# Mutating a minibinder along a strand of a Nudix hydrolase domain

The binder covers an exposed β-strand of its target, together with a neighbouring loop and part of a helix. The target is a Nudix hydrolase domain-containing protein from a Planctomycetota bacterium, and the binder is a 70-residue minibinder.

Target sequence: METIASQIEAVIGVWFKNGRTLYVKRSDRMENYPNVWSLLSIQFTPEELPDFTDLEEVQEVMDRMSKERLGEVPVRLIHYLKSARCSDNPMQVPVTLHLYQIELESEPELNPEYYVDCEWFTPEEYTKVSENATCGLCMRMWSDYCYQRGLSKTRFAPRVGQDDEQ

Starting binder sequence: RVTIEAKNPDFEVSEIELLEATENYIVLEIQVEDKDGKTAEQEVYVAKNGEETLEFEVDGQEVDVVIRYN

Predicted structure:
């Protein structure tokens, strides 16, 4: 059965400096990956963001993310970093993720429907607080990016499946 | 505005990474993936208002990817 007619696209915001990245812990009310430390993100539709490389268009999606999840803290878009498509996932539909470097102008006010905690971690600290918890596709992408760019010595977000122990 | 198109339906653009951007050009790393999950990657330099074509070969099959920067 072909499932291409339905796909998921999301923007991901990473705020990193001094070897640390800001993570958010997903609420247990979320359908996917409850109670997992992850990154700021929000899904969008093709009509909402026709050009993921146009930062002015992306800004509108990031503003919606902040209004919905972060108490409307202003989000500053710095750079587009990477996009990746994943067809092999638990949701059985294509997922495309777009990664951006961002900054928040102040500490976010978390909406507990989505996020219950917010903290800065190094890769080693993230591994410790995650303790082999399943990670989402966003974390896989960020971990690979960090490793490939020398920001981390390891791929600190474990793969689901055969490589869970590493 | 950047457009990226694979000219072979047996391939998809599976990753795009921005390596450098200025008002006059961009540098991207493009990965393509065939239906078996095999991949290949190349970097491309595209001038503003320019167009470049990358040629990939994966397992004996070829795909061209056209990148435009407007």

In the starting design, the binder's second strand pairs with the target's strand. Binder Ser14, Ile16 and Leu18 form backbone hydrogen bonds with target Arg85, Ser83 and Leu81, respectively. Alongside them, binder Glu12, Glu15 and Glu17 form salt bridges with target Arg85, Lys82 and Arg149. Binder Arg1 and Val2 rest on the target's loop at Asp51 and Thr53.

All structures and binding changes here are computed, and none is confirmed by measurement. Each variant is made from the best design so far, the incumbent, and compared with it.

## Variant 1: I26K

The binder bearing I26K is predicted to stick to the target less well than the incumbent. Binder Ile26, in the third strand, has no stable contact with the target, and the lysine variant cannot be placed reliably. The contacts do not explain the loss.

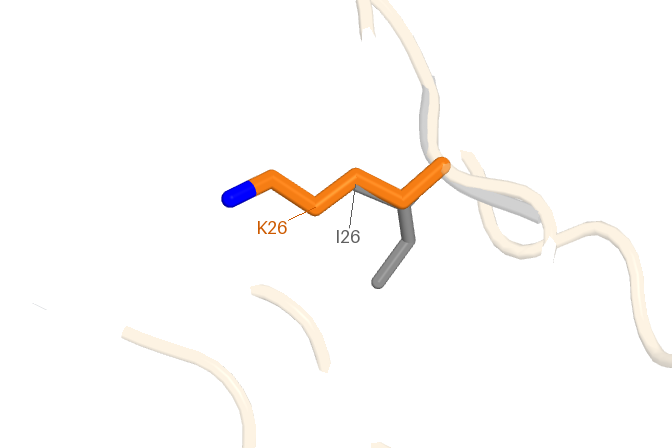
I26K overlaid on the earlier pose, with the old side chain gray and the new one orange; target residues, blue in these close-ups, are too distant to appear here. Throughout, dashed lines are the polar contacts of just the one model drawn; a bond that most other predictions lack is treated as absent in the text.

## Variant 2: T53S

T53S is flagged as possibly making no difference to predicted affinity. The binder's Thr53 lies in its fifth strand, and neither it nor serine keeps a contact with the target. Removing a methyl group away from the interface seems to matter little, and the incumbent stays.

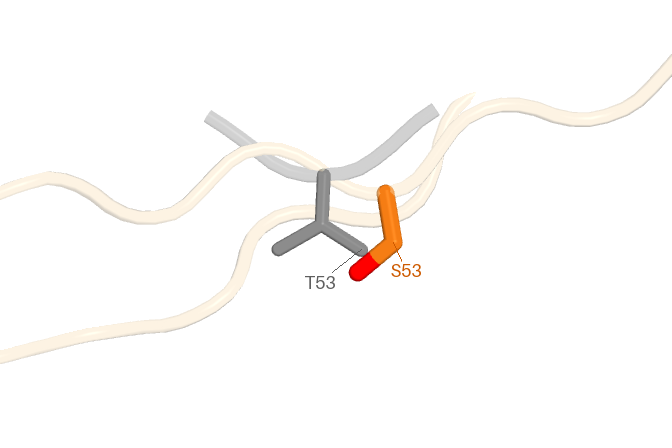
T53S on the binder, with no target residue near enough to be drawn.

## Variant 3: I16E

Following I16E, the complex shows severely impaired binding in the prediction. Binder Ile16 sits in the middle of the paired strand, where its backbone hydrogen-bonds to target Tyr80 and Ser83. Glutamate has the same backbone groups, yet the variant has no dependable pose. A likely reason is that it replaces a strand-favoring hydrophobic residue with a charge near the target's aromatic rings.

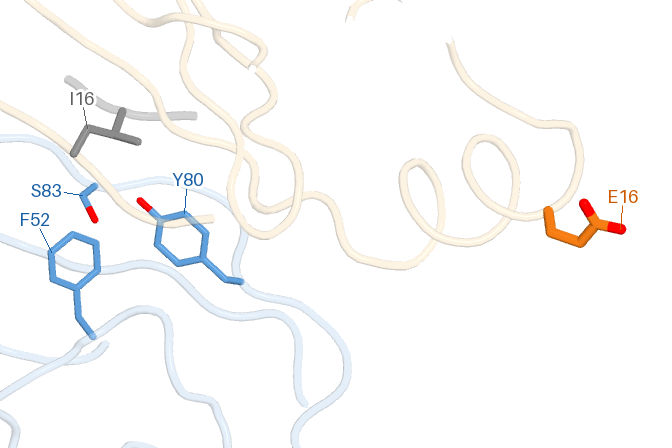
I16E overlaid on the earlier pose, beside target Phe52, Tyr80 and Ser83.

## Variant 4: R1M

The binder bearing R1M is expected to hold the target about as well as the incumbent. Binder Arg1 lies against target Asp51. Methionine keeps that contact, reaches target Pro50 and adds a backbone hydrogen bond to Asp51. These additions bring no clear benefit, and the mutation is not kept.

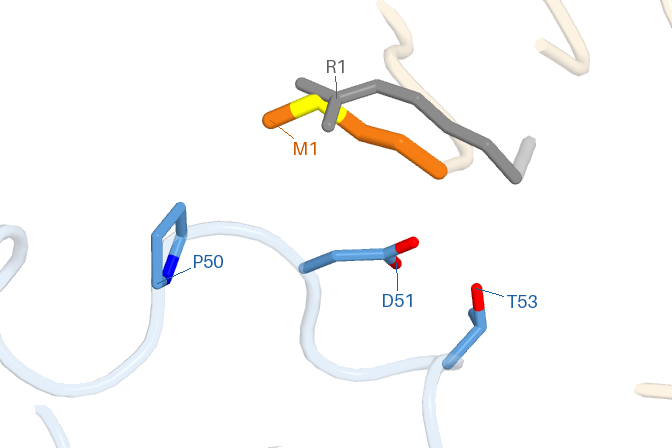
R1M beside target Pro50, Asp51 and Thr53.

## Variant 5: E12Y+S14V

E12Y+S14V is flagged for a possible large loss of predicted affinity. Both binder positions engage target Arg85, Glu12 through a salt bridge and Ser14 through the backbone. Tyrosine removes the charge, valine replaces a small polar side chain with a branched hydrophobic one, and the binder's placement becomes uncertain. Losing the charge pair is a plausible cause, but the mutations' effects cannot be separated.

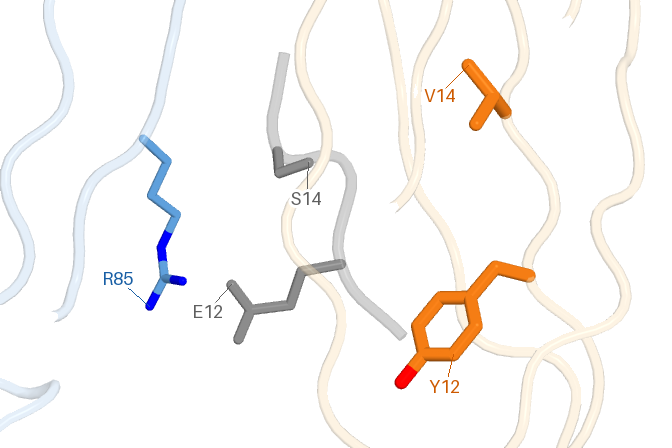
E12Y+S14V superimposed on the earlier pose, with target Arg85.

## Variant 6: E15W

Following E15W, the modelled complex shows impaired binding. Binder Glu15 pairs with target Lys82 and lies against target Ala84, whereas the tryptophan variant yields no trustworthy arrangement. A bulky neutral ring is probably a poor substitute for a carboxylate beside that lysine.

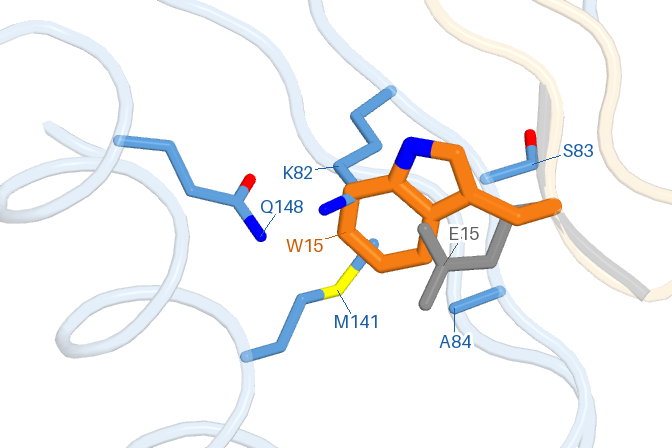
E15W overlaid on the earlier pose, among target Lys82, Ser83, Ala84, Met141 and Gln148.

## Variant 7: L18Y

The binder bearing L18Y is predicted to stick far less well than the incumbent. Binder Leu18 rests on target Tyr80 and holds one end of the strand pairing through target Leu81. With tyrosine, the binding geometry is unresolved. The larger, rigid ring may not fit beside Tyr80 while the backbones stay paired.

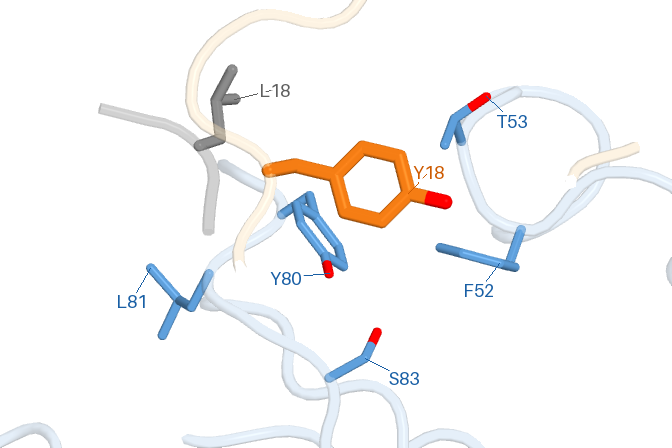
L18Y with target Phe52, Thr53, Tyr80, Leu81 and Ser83.

## Variant 8: E17R

E17R is flagged for a possible steep drop in computed affinity. Binder Glu17 forms a salt bridge with Arg149 on a target helix, and the arginine variant cannot be positioned with confidence. Reversing the charge presumably turns attraction into repulsion, especially as this position also lies against target Lys82.

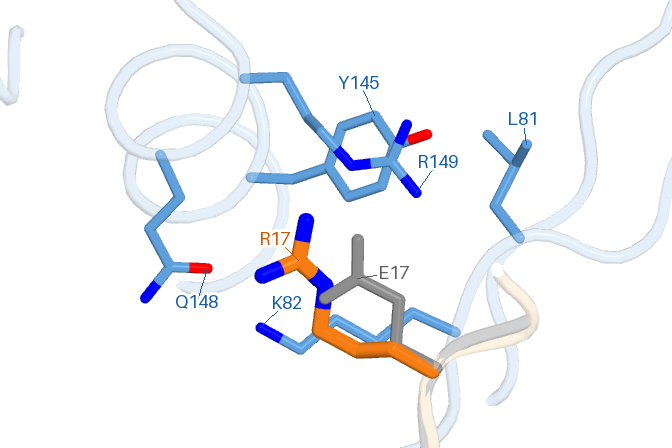
E17R superimposed on the earlier pose, near target Leu81, Lys82, Tyr145, Gln148 and Arg149.

## Variant 9: E12K

Following E12K, the complex shows weaker predicted binding. Lysine cannot reproduce the salt bridge from binder Glu12 to target Arg85, and no reliable pose emerges. Since position 12 changes alone here, the result supports the inference from E12Y+S14V that its negative charge is useful. The starting design remains the incumbent.

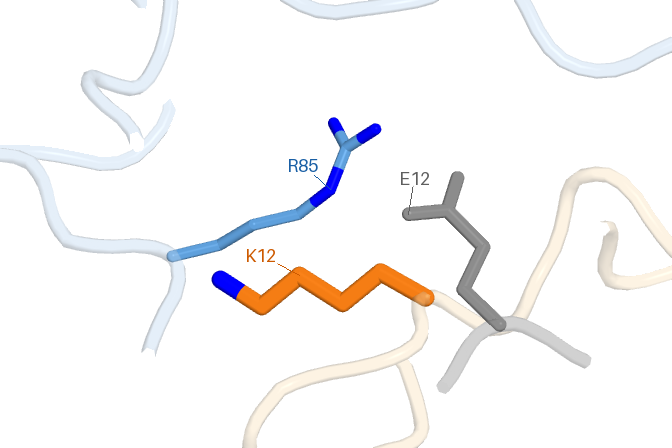
E12K next to target Arg85.

## Variant 10: L28F+N70R

The binder bearing L28F+N70R is predicted to stick better than the incumbent. Binder Leu28, in the third strand, has no lasting target contact, while phenylalanine just grazes target Tyr80. Binder position 70, in the sixth strand, stays out of steady contact as either asparagine or arginine.

The larger ring may begin to fill space beside the paired strands, but so light a touch explains little, and neither mutation can be credited alone. Both are carried forward.

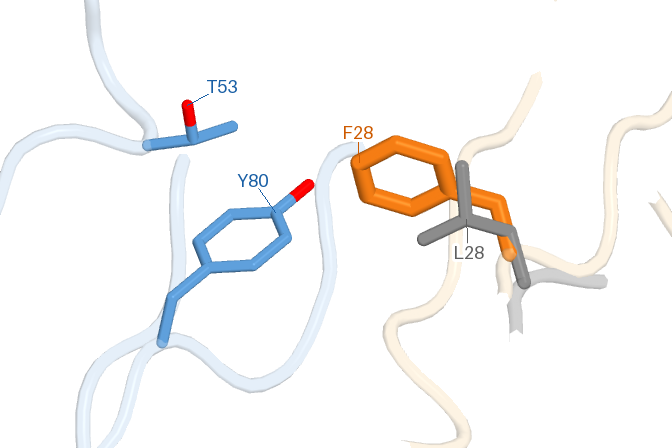
L28F near target Thr53 and Tyr80.

## Variant 11: L18Q

L18Q is flagged for a possible gain in predicted affinity. Like leucine, binder Gln18 lies against target Tyr80 and keeps the backbone hydrogen bond with target Leu81, so the contacts show no clear cause. A slim, flexible amide may suit this end of the strand, offering polarity without the bulk of the tyrosine tried earlier. L18Q joins the incumbent.

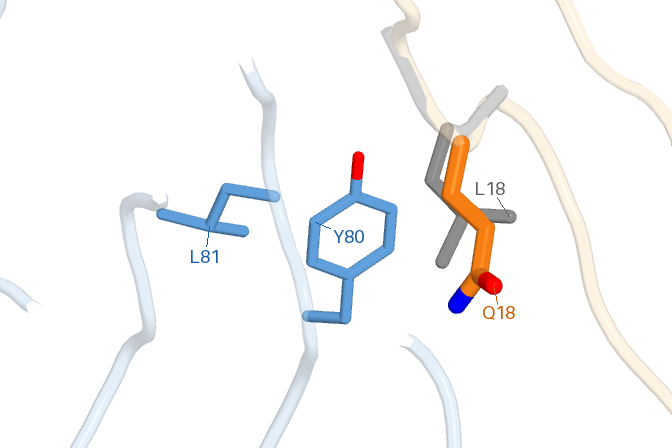
L18Q beside target Tyr80 and Leu81.

## Variant 12: S14E+E15K

Following S14E+E15K, the modelled complex shows greatly impaired binding. In the incumbent, binder Ser14 pairs with the backbone of target Arg85, and binder Glu15 rests on target Lys82 and Ala84, forming a salt bridge with the lysine. The variant has no well-defined pose. Repulsion between the new lysine and Lys82 is a reasonable explanation, although S14E may contribute.

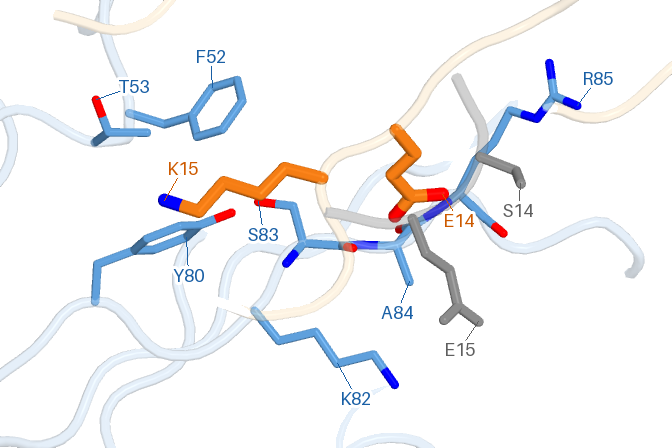
S14E+E15K overlaid on the earlier pose, with target residues including Lys82, Ser83, Ala84 and Arg85.

## Variant 13: E15P+L19I

The binder bearing E15P+L19I is expected to hold the target far less well than the incumbent. Binder Glu15 supplies the charge opposite target Lys82, while binder Leu19 only brushes target Arg149. Where the variant sits is unclear. Proline removes the charge, lacks a backbone NH and tends to distort strands, so it could upset the pairing on either side. Its effect is not isolated from that of L19I.

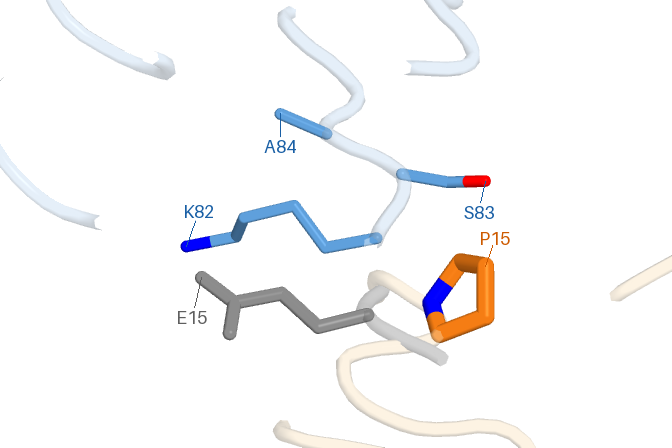
E15P opposite target Lys82, Ser83 and Ala84.

## Variant 14: V2K+E17Y

V2K+E17Y is flagged for a possible large loss of computed affinity. Binder Val2 has a backbone hydrogen bond to target Asp51 in the incumbent, but lysine there keeps no stable contact. Binder Tyr17 lies against target Lys82 and Tyr145, as glutamate does, without the salt bridge to target Arg149.

Binder Ile16 and Phe28 gain packing against target Tyr80, which evidently does not compensate. Together with E17R, this suggests that position 17 needs its negative charge, though V2K may share responsibility.

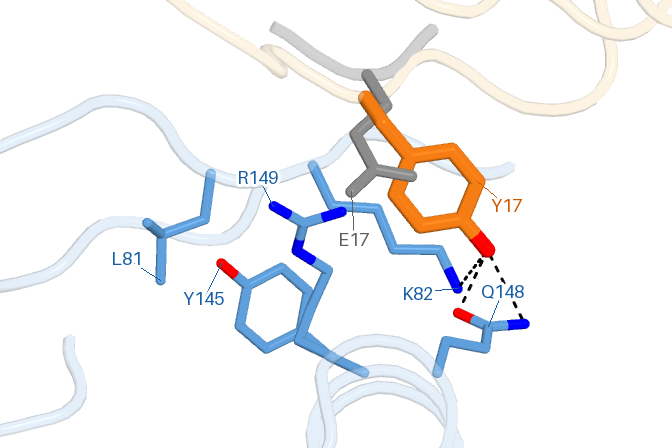
E17Y among target Leu81, Lys82, Tyr145, Gln148 and Arg149.

## Variant 15: I26K

Following I26K, the complex shows improved binding in the prediction. Where binder Ile26 has no steady partner, lysine hydrogen-bonds to both the backbone and the side chain of target Thr53. Binder Phe28 also settles against that threonine and binder Arg1 against target Pro50, while binder Glu17 loses its packing against target Lys82. The mutation is carried forward.

The same mutation is unfavorable in the starting design, which lacks L18Q, L28F and N70R. One or more of these may help the third strand approach the target's loop, where lysine's long side chain can donate hydrogen bonds. A mutation's value can therefore depend on the sequence around it.

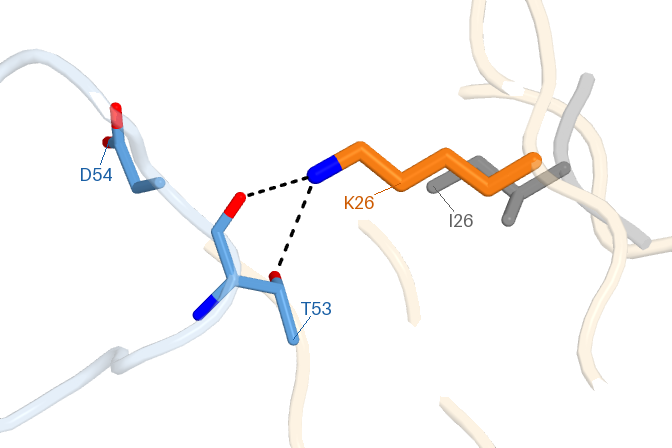
I26K beside target Thr53 and Asp54.

## Variant 16: I16Y+K26H

The binder bearing I16Y+K26H is predicted to stick much less well than the incumbent. Binder Tyr16 keeps isoleucine's contact with target Phe52 and its backbone pairing with target Ser83, adding packing against Ser83 and a backbone hydrogen bond to target Tyr80. Binder His26, however, only skims target Thr53, without lysine's hydrogen bonds.

Elsewhere, the incumbent's salt bridge from binder Arg1 to target Glu57 disappears, as do hydrogen bonds from binder Val2 to target Asp51 and from binder Gln18 to the backbone of target Tyr80. Histidine may be too short, or tyrosine's bulk may shift the binder, or both.

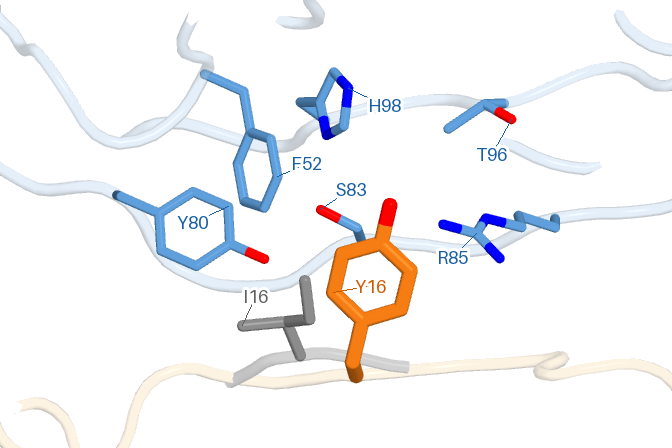
I16Y among target Phe52, Tyr80, Ser83, Arg85, Thr96 and His98.

## Variant 17: R1M+E15Q

R1M+E15Q is flagged for a possible loss of predicted affinity. Binder Met1 still touches target Asp51 but gives up arginine's contact with target Pro50 and salt bridge with target Glu57. Binder Gln15 stays against target Ala84 and replaces the salt bridge to target Lys82 with a hydrogen bond. Binder Glu17 regains its packing against Lys82.

Either lost charge pair could matter. R1M is neutral in the starting design, but Arg1 has no salt bridge to lose there, so that result does not put the blame on E15Q.

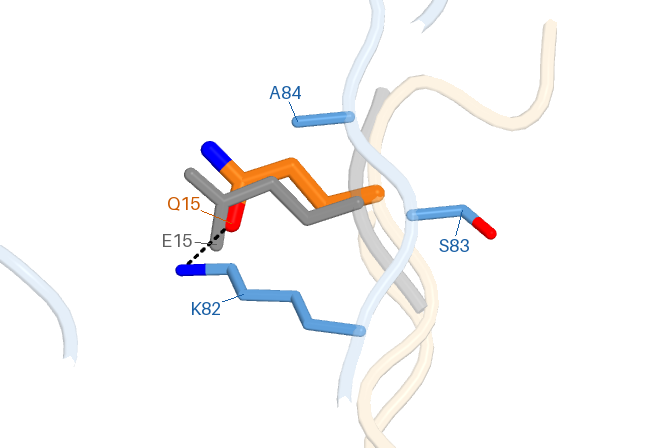
E15Q facing target Lys82, Ser83 and Ala84.

## Variant 18: E15L

Following E15L, the modelled complex shows sharply impaired binding. Binder Glu15 both packs against target Lys82 and Ala84 and complements the lysine's charge, while the leucine variant cannot be placed dependably. Leucine is roughly the size of glutamate, which points to the missing carboxylate as a likelier cause than crowding.

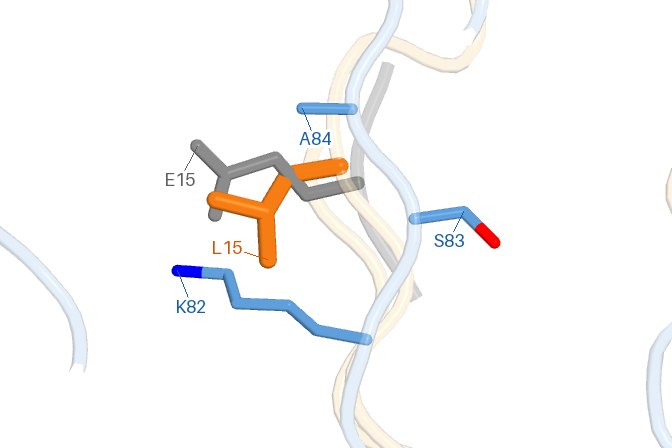
E15L next to target Lys82, Ser83 and Ala84.

## Variant 19: E15W

The binder bearing E15W is predicted to stick far less well than the incumbent. Binder Trp15 still lies against target Lys82 and Ala84 but forms no salt bridge, and the one from binder Arg1 to target Glu57 is also lost. Tryptophan is thus unfavorable in both backgrounds, suggesting that packing cannot replace the charge at this position.

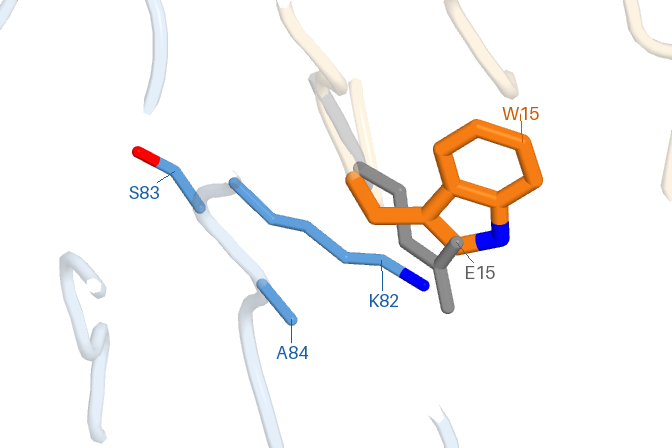
E15W beside target Lys82, Ser83 and Ala84.

## The final design: L18Q+I26K+L28F+N70R

The best design is variant 15. It is predicted to bind far better than the starting design, and its interface is modelled with confidence.

Final binder sequence: RVTIEAKNPDFEVSEIEQLEATENYKVFEIQVEDKDGKTAEQEVYVAKNGEETLEFEVDGQEVDVVIRYR

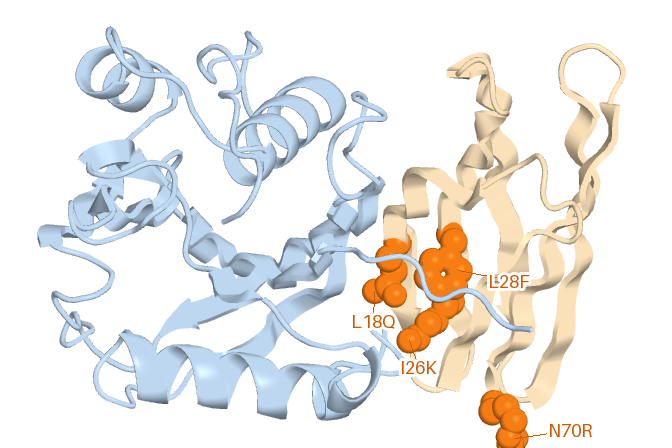
The whole final complex, with the target pale blue, the binder pale orange and the side chains that differ from the start shown as orange spheres.

## What this target wants from a binder

The predictions favor a regular strand paired with target Leu81, Ser83 and Arg85 through the backbone of binder positions 18, 16 and 14. Isoleucine suits position 16, against target Phe52. Glutamine suits position 18, where in the final design it lies on target Tyr80 and hydrogen-bonds to its backbone. Position 14 keeps serine, though it is never varied alone.

Along that strand, they favor glutamates at binder positions 12, 15 and 17, facing target Arg85, Lys82 and Arg149. Every variant that replaces one has weaker predicted binding, with the fullest evidence at position 15.

Around the target's loop, the favored design uses binder Lys26 to hydrogen-bond with target Thr53 and binder Phe28 to pack against it. Binder Arg1 reaches target Pro50, Asp51 and Glu57, and the backbone of binder Val2 bonds to Asp51. Lys26 helps only in the later background, and the benefit of Phe28 is not separated from that of Arg70.

The predictions argue against neutral or positive replacements for the interface glutamates, glutamate at position 16 and tyrosine at position 18. With less certainty, because they come with other mutations, they also disfavor proline within the paired strand, tyrosine at position 16 and histidine at position 26.